The target is a glycosyltransferase family 2 protein from Roseobacter litoralis, possibly just one domain of it.

Target sequence: MNKKASVIIPTYHSWQDLQLCLDLLAAQTTPASDFEIIVANNAVSDDVPDDFRLPPNARVIQEPKPGSYAARNAGIRAAGTNLLFFADAD

Starting minibinder sequence: SAEELLLIAELKLPGADPNPPAVDLDDLPPPSPEDQQALRDLVASAAADEELIRDFVTTLSARSSITVGVAALLRRRRRR

A model of the two together, with the target as the first chain:
Amino acid sequence: MNKKASVIIPTYHSWQDLQLCLDLLAAQTTPASDFEIIVANNAVSDDVPDDFRLPPNARVIQEPKPGSYAARNAGIRAAGTNLLFFADAD
Amino acid sequence: SAEELLLIAELKLPGADPNPPAVDLDDLPPPSPEDQQALRDLVASAAADEELIRDFVTTLSARSSITVGVAALLRRRRRR
Repeated sequence: MNKKASVIIPTYHSWQDLQLCLDLLAAQTTPASDFEIIVANNAVSDDVPDDFRLPPNARVIQEPKPGSYAARNAGIRAAGTNLLFFADAD
Repeated sequence: SAEELLLIAELKLPGADPNPPAVDLDDLPPPSPEDQQALRDLVASAAADEELIRDFVTTLSARSSITVGVAALLRRRRRR
């Protein structure tokens, strides 16, 4: 409710690239309590690495409609703030 | 609910990626003049927290493989 920003990350079979992006966000100066992360998964989640870690300010949503814009649109609709960052970690 | 109106504006900031990812929203209605003004006011308010925006852009741009976009989102509940 008092989050300042939403980070939208479209993901398609790219869990290692996603983990890198999540780690960068966790290490930055802005604390995790100030923003939310919305992972918009465009694929069936059957290839998640065993060591993948989702931080507490992140959630995964599913968008089965193909295309990176469909995943971005799903993240935009789920966002709870008015300031959006889009991070394509491909 | 299906009654929510969403408007979005890309923020173009100095030092950000000059070619941020395009934002494409299916089924967004065209903005009215009143909605355009409200969106401009929201963009100005969102951009006022410049250090927050720089922190995120700098963080996400630390890897050349990450493309960063920044946008302001206006939400309005449809009435009647």

All structures and binding outcomes here are computed by a model, and none has been measured.

## Loop positions 23 and 24

What does Val23→Ile/Asp24→Gly do to the starting binder, the first baseline?

Predicted binding is essentially unchanged, so the baseline stays. Ile23 keeps valine's contact with target Phe86 but not with Ile76. Gly24 loses aspartate's contact with target Tyr69 and its backbone hydrogen bond to Asn73, which suggests this loop has some slack.

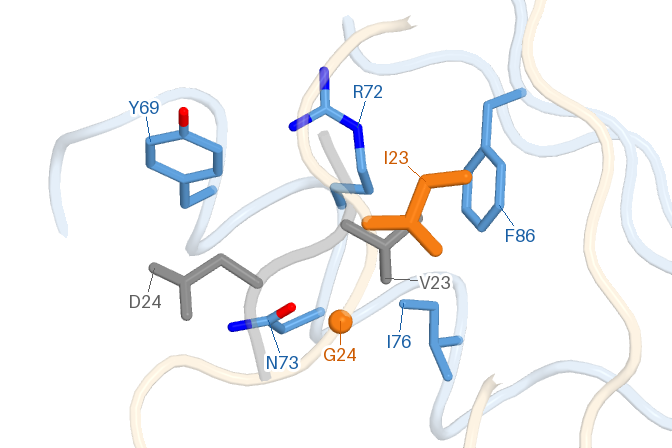
Val23→Ile/Asp24→Gly near target Tyr69, Asn73, Ile76 and Phe86, with old side chains gray, new ones orange and target residues blue. Dashes in these pictures mark polar contacts in a single prediction; the text counts only contacts that most of the models share.

## Positions 59 and 65

How does the mutant Thr59→Ser/Ser65→Arg compare?

It is computed to be neutral and is not kept. In the binder's second helix, Ser59 still hydrogen-bonds to target Gln28 but, lacking threonine's methyl group, loses the packing against Leu24, Leu25 and Gln28. Loop residue Arg65 forms a salt bridge with target Asp17, so gain and loss may cancel.

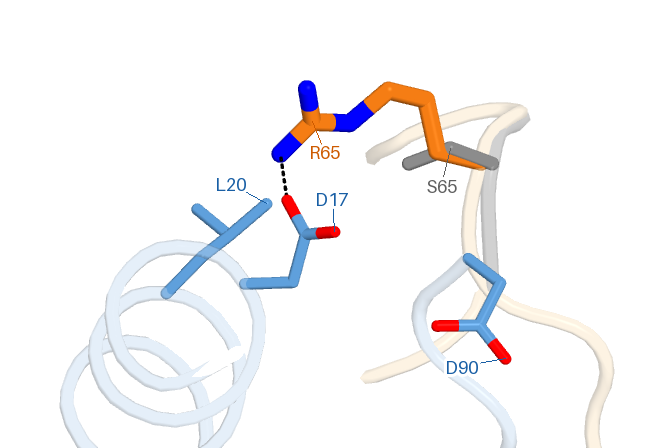
Ser65→Arg with target Asp17, Leu20 and Asp90.

## Positions 60, 69 and 70

What follows from Leu60→Arg/Gly69→His/Val70→Ile?

Predicted binding is sharply reduced, and no reliable complex emerges. In the baseline, binder Leu60 rests against target Leu25 and Ala87. On the binder's second strand, Gly69 pairs with the backbone of target Phe86, and Val70 touches Phe85. A charge on this nonpolar surface or extra bulk along the paired strands could be responsible.

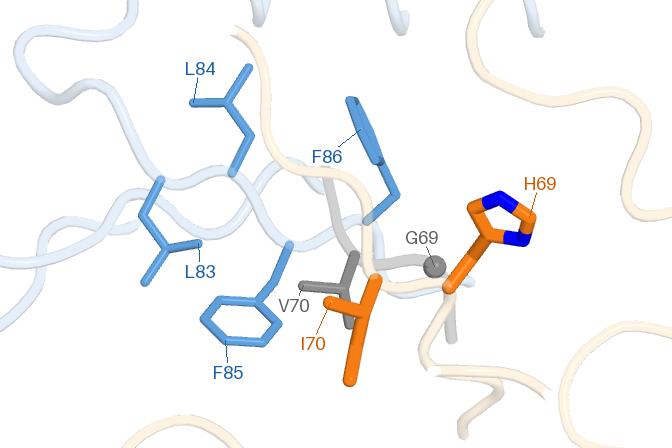
Gly69→His/Val70→Ile beside target residues Leu83 through Phe86.

## Positions 73 and 75

How does the second strand respond to Leu73→His/Arg75→Leu?

The pair is computed to be unfavorable. His73 keeps the backbone pairing with target Asn82 and still touches Leu84, but loses leucine's packing against Ile76 and Asn82. Arg75 donates hydrogen bonds to the backbone of target Ile76 and Ala79, which a leucine side chain cannot do. Either loss could matter.

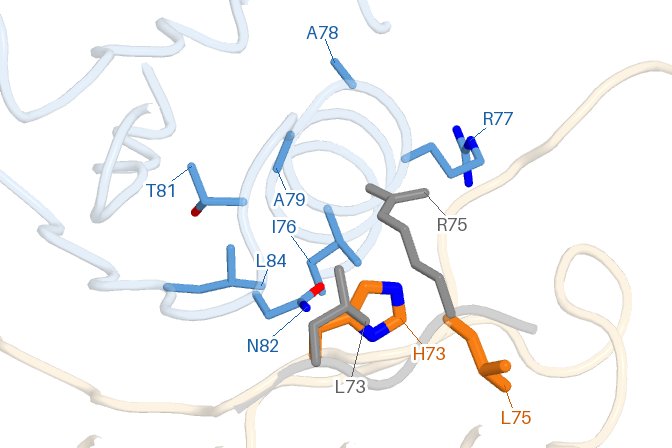
Leu73→His/Arg75→Leu with target Ile76, Ala79, Asn82 and Leu84.

## Positions 11, 56 and 59

What happens with Leu11→Gly/Phe56→Ala/Thr59→Ile?

Predicted binding is greatly reduced, with no dependable placement for the binder. Its Leu11 only grazes the target, but Phe56 nestles among target Val7, Leu25, Gln28, Thr30, Phe35 and Phe85. Alanine would leave that largely hydrophobic pocket empty, making it the likeliest cause, though Ile59 also cannot make threonine's hydrogen bond to target Gln28.

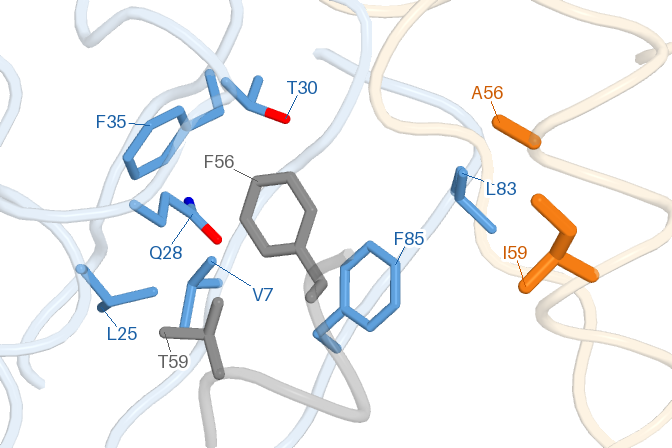
Phe56→Ala/Thr59→Ile overlaid on the baseline pose, with target Val7, Leu25, Gln28, Phe35 and Phe85.

## Positions 42 and 67

What is the effect of Leu42→Val/Thr67→Lys?

Predicted binding is improved, and this mutant becomes the baseline. Val42, in the first helix, still touches target Asn82, and strand residue Lys67 keeps the backbone pairing with Asp88. Elsewhere, binder Ala46 gains contact with target Leu83 and Arg75 bonds to the Arg77 backbone, while the binder loses a hydrogen bond to Thr30 and a contact with Leu20. The shorter valine may let the helix settle differently, but neither swap is isolated.

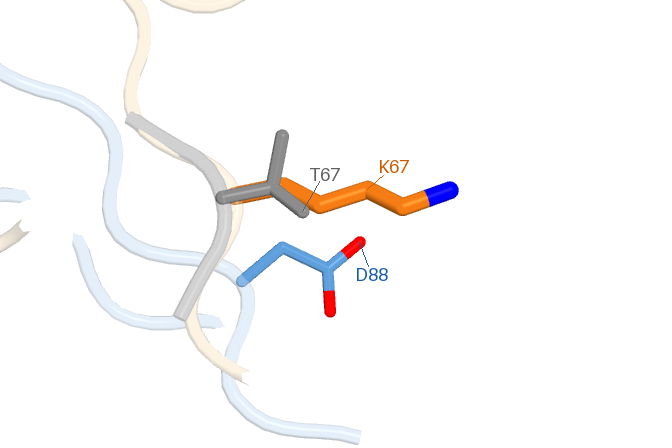
Thr67→Lys beside target Asp88.

## Positions 70 and 75

Where does Val70→Ala/Arg75→Lys lead?

It is computed to be favorable and takes over as the baseline. Ala70 still touches target Phe85, so a methyl group seems sufficient there. Lys75 keeps hydrogen bonds to the backbone of target Arg77 and Ala79, drops the one to Ile76, and lies against Arg77. Binder Asp55 regains its hydrogen bond to target Thr30. Which swap helps is unresolved.

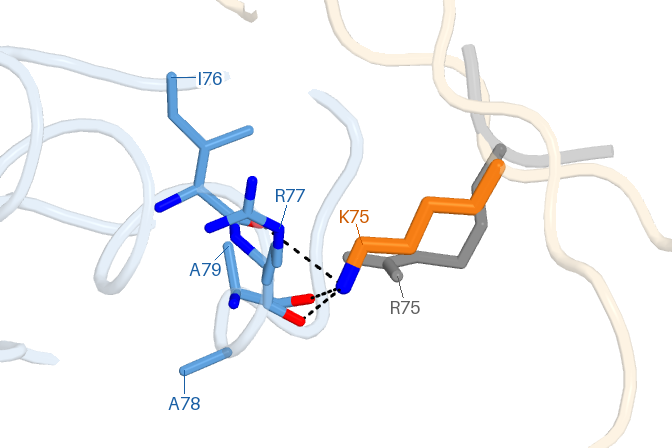
Arg75→Lys with target Ile76, Arg77, Ala78 and Ala79.

## Positions 66 and 73

How does Ile66→Arg/Leu73→Ile fare?

Predicted binding is reduced. Binder Ile66 sits against target Cys21, Ala87 and Ala89. Arginine trades this packing for a salt bridge with target Asp88, close to the like charge of Arg72, and neighboring binder Lys67 loses its backbone pairing. Ile73, branched nearer the backbone than leucine, no longer reaches target Ile76. Shape may therefore matter here as well as hydrophobicity.

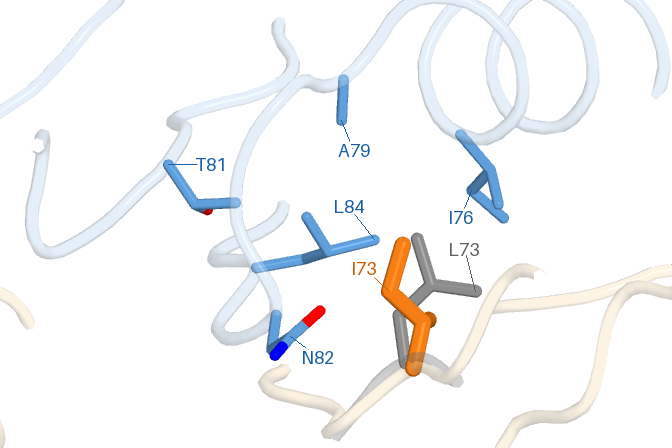
Leu73→Ile with target Ile76, Asn82 and Leu84.

## Positions 22, 48 and 75

What comes of Ala22→Glu/Ala48→Arg/Lys75→Arg?

This mutant is computed to be unfavorable. Loop residue Glu22 still touches target Tyr69 but loses alanine's backbone hydrogen bond to Arg72. Binder position 48 makes no lasting contact either way. Arg75 bonds to the backbone of target Ile76 and Ala79, leaving Arg77. These modest shifts do not single out a cause.

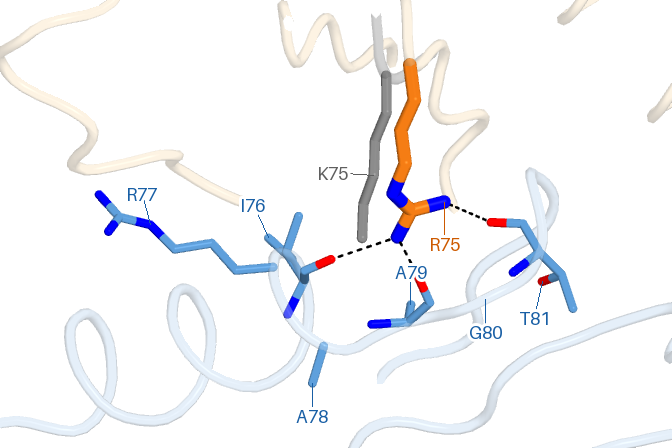
Lys75→Arg alongside target residues Ile76 through Thr81.

## Positions 67 and 73

What does the model make of Lys67→Asn/Leu73→His?

Predicted binding is strongly reduced. Asn67 keeps the backbone pairing with target Asp88, though it removes a positive charge near that acid. His73 adds a hydrogen bond to the backbone of target Thr81 but again misses Ile76. The new polar bond apparently does not make up for what is lost.

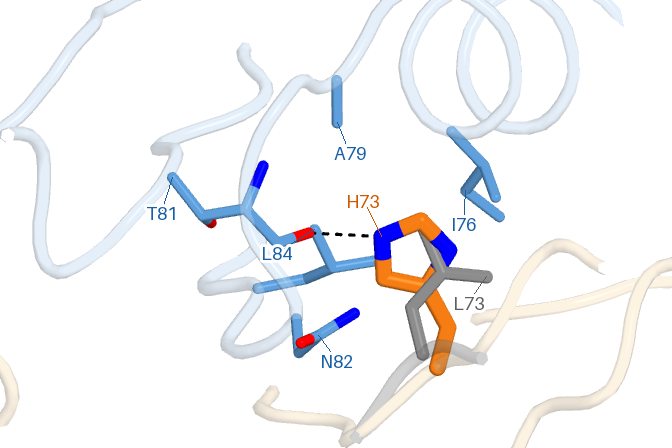
Leu73→His with target Ile76, Thr81, Asn82 and Leu84.

## Positions 24, 72 and 75

How does the binder take Asp24→Ile/Ala72→Asn/Lys75→Ile?

The swaps are computed to be highly unfavorable, leaving the binder's placement uncertain. In the baseline, its Asp24 touches target Tyr69, and Ala72 only brushes Asn82. Ile75 cannot replace lysine's hydrogen bonds to the target backbone. That echoes the Leu75 mutant, although the other swaps may contribute.

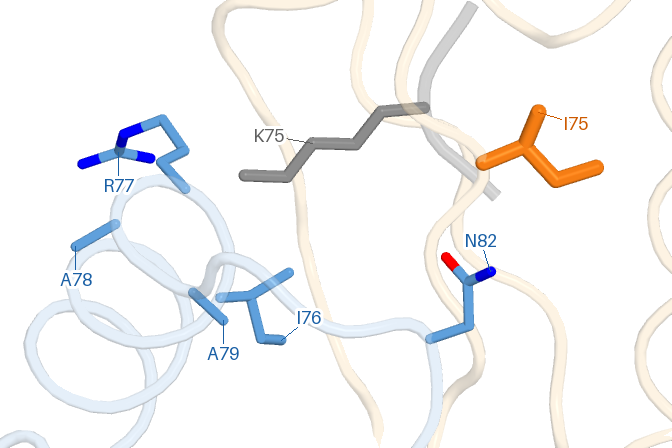
Lys75→Ile with target Ile76, Arg77, Ala79 and Asn82.

## Positions 46, 55 and 73

What is predicted for Ala46→Phe/Asp55→Gly/Leu73→Ser?

Predicted binding is much reduced, and no convincing complex forms. Phenylalanine may crowd the spot where binder Ala46 meets target Leu83. Gly55 gives up aspartate's side-chain bonding to target Thr30 and may loosen the second helix. Ser73 is probably too small and polar to cover target Ile76 and Leu84.

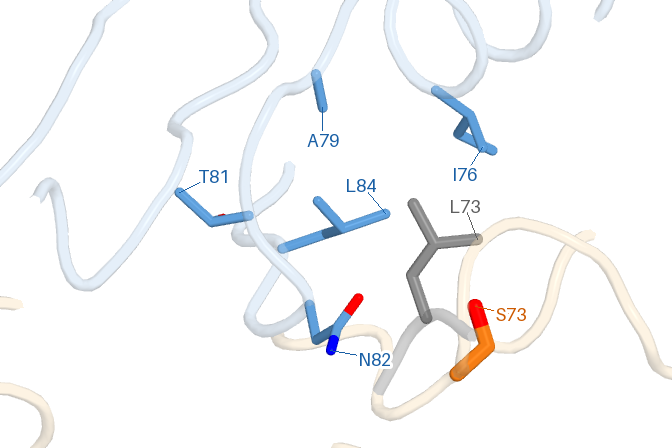
Leu73→Ser with target Ile76, Asn82 and Leu84.

## Positions 8 and 69

What about Ile8→Leu/Gly69→Ser?

Predicted binding is about the same, and the baseline stands. Leu8, on the first strand, touches target Ile76 as isoleucine does, and Ser69 keeps the backbone pairing with Phe86. The binder loop around Val23 sheds contacts with target Tyr69, Phe86 and Asp88 at no evident net cost.

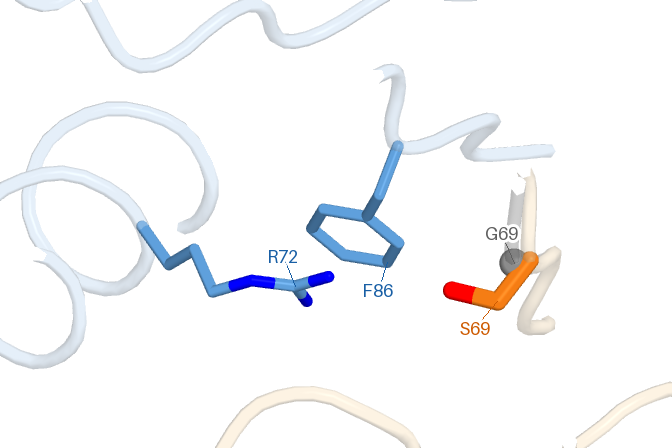
Gly69→Ser with target Arg72 and Phe86.

## Positions 65, 66 and 75

What results from Ser65→Gln/Ile66→Leu/Lys75→Glu?

The mutant is computed to be very unfavorable and yields no trustworthy pose. Binder Ser65 has little contact to lose, while Leu66 reshapes the side chain facing target Cys21 and Ala87. Glu75 puts a negative charge where lysine bonds to the target backbone. Repulsion from carbonyl oxygens is plausible, but is not tested alone.

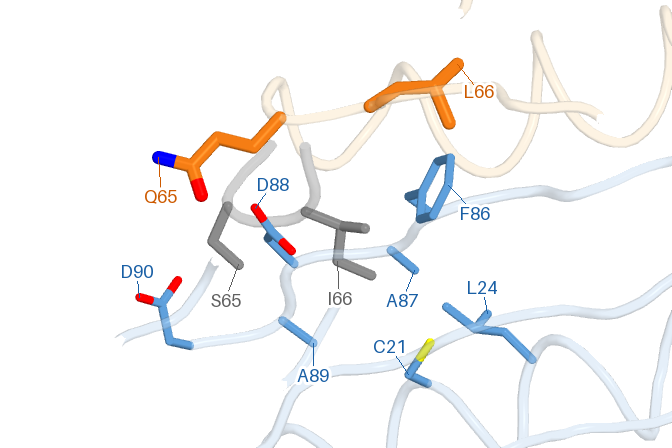
Ser65→Gln/Ile66→Leu overlaid on the baseline pose, with target Cys21, Ala87, Asp88 and Ala89.

## Positions 53, 56 and 70

What does Ile53→Asn/Phe56→Lys/Ala70→Met do?

Predicted binding is severely reduced, and the model cannot place the binder with assurance. All three original binder residues touch target Phe85. Asn53 and Lys56 would bring polarity and charge to this hydrophobic patch, and Met70 may overfill a space that alanine fits.

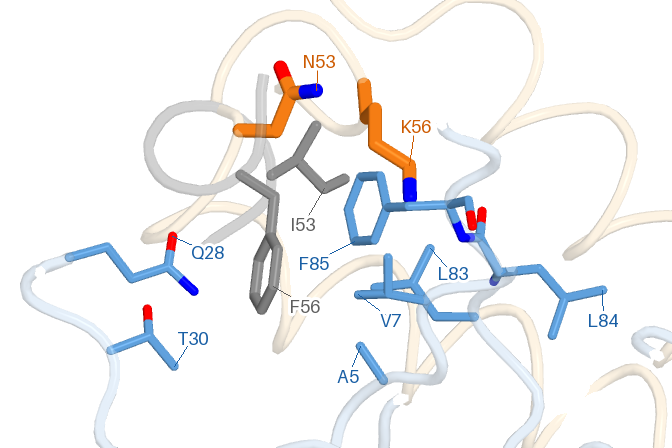
Ile53→Asn/Phe56→Lys overlaid on the baseline pose, with target Val7, Gln28, Leu83 and Phe85.

## Positions 13, 69 and 75

How does Leu13→Val/Gly69→Ser/Lys75→Arg turn out?

Predicted binding is improved, making this the new baseline. Loop position 13 has no persistent target contact, and Ser69 still pairs with target Phe86. Arg75 bonds to the backbone of target Ile76 as well as Arg77 and Ala79. Binder Ser65 gains a backbone bond to target Asp90, and the loop around Val23 shifts toward Arg72 and Ile76. Ser69 and Arg75 each appear in earlier mutants without a gain, so the benefit may depend on the combination.

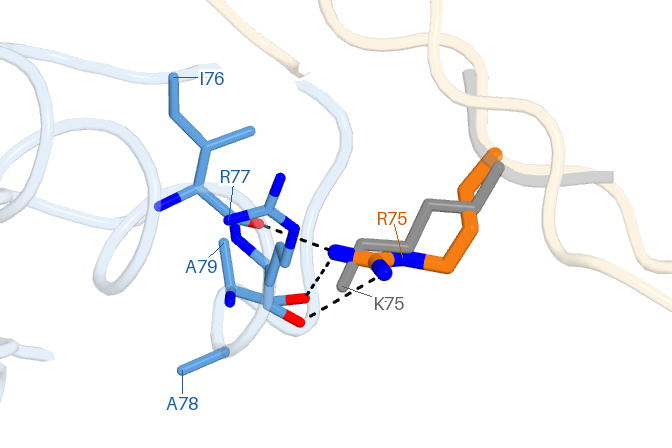
Lys75→Arg with target Ile76, Arg77, Ala78 and Ala79.

## Positions 72 and 73

What is the outcome of Ala72→Asp/Leu73→Ser?

It is computed to be strongly unfavorable. Asp72 only skims target Asn82 and Leu83. Ser73 keeps the strand pairing and adds a hydrogen bond to the backbone of target Asn82, yet loses leucine's packing against Ile76, Asn82 and Leu84. Binder Val23, Leu25 and Val42 also lose contacts. Strand pairing alone seems insufficient here.

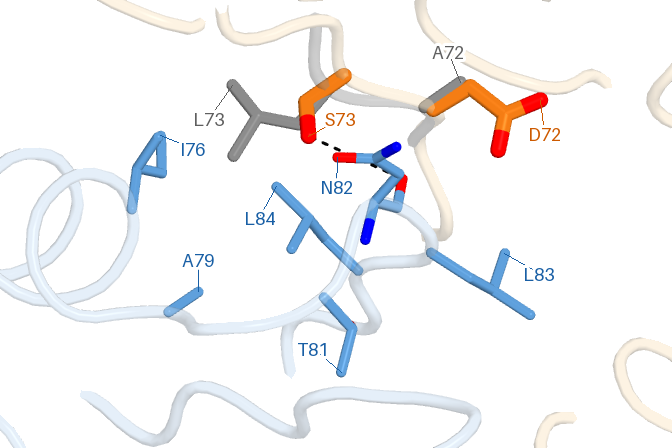
Ala72→Asp/Leu73→Ser with target Ile76, Asn82, Leu83 and Leu84.

## What the target wants

The best design carries Leu13→Val/Leu42→Val/Thr67→Lys/Gly69→Ser/Val70→Ala, with position 75 back at arginine. Its modelled interface is confident, and its predicted binding is greatly improved over the start.

Final sequence: SAEELLLIAELKVPGADPNPPAVDLDDLPPPSPEDQQALRDVVASAAADEELIRDFVTTLSARSSIKVSAAALLRRRRRR

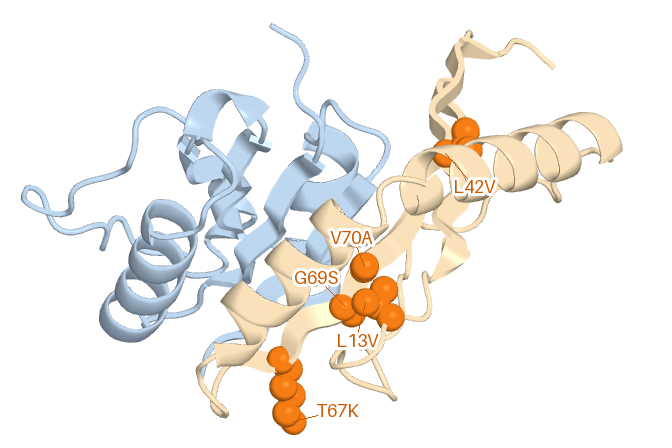
The final complex, with the target pale blue, the binder pale orange and side chains that differ from the start as orange spheres.

The predictions favor a binder strand that pairs with the target's backbone, with binder residues 65, 67, 69, 71 and 73 meeting target Asp90, Asp88, Phe86, Leu84 and Asn82. Small side chains appear to suit binder positions 69 and 70. Beside this strand, they favor a hydrophobic helix face, with binder Phe56 in the pocket around target Val7, Leu25, Phe35 and Phe85, flanked by binder Ile53 and Leu60.

Along the strand, the favored residues are Ile66 against target Leu20, Cys21 and Ala87, Leu73 against Ile76 and Leu84, and arginine or lysine at 75 to donate hydrogen bonds to the target backbone around Arg77.

Because the swaps come in groups, individual preferences remain inferences. The predictions argue against small or charged residues at binder position 56, polar or charged residues on the rest of that helix face, bulk at 69 and 70, replacing Ile66 or Leu73, and nonpolar or acidic side chains at 75.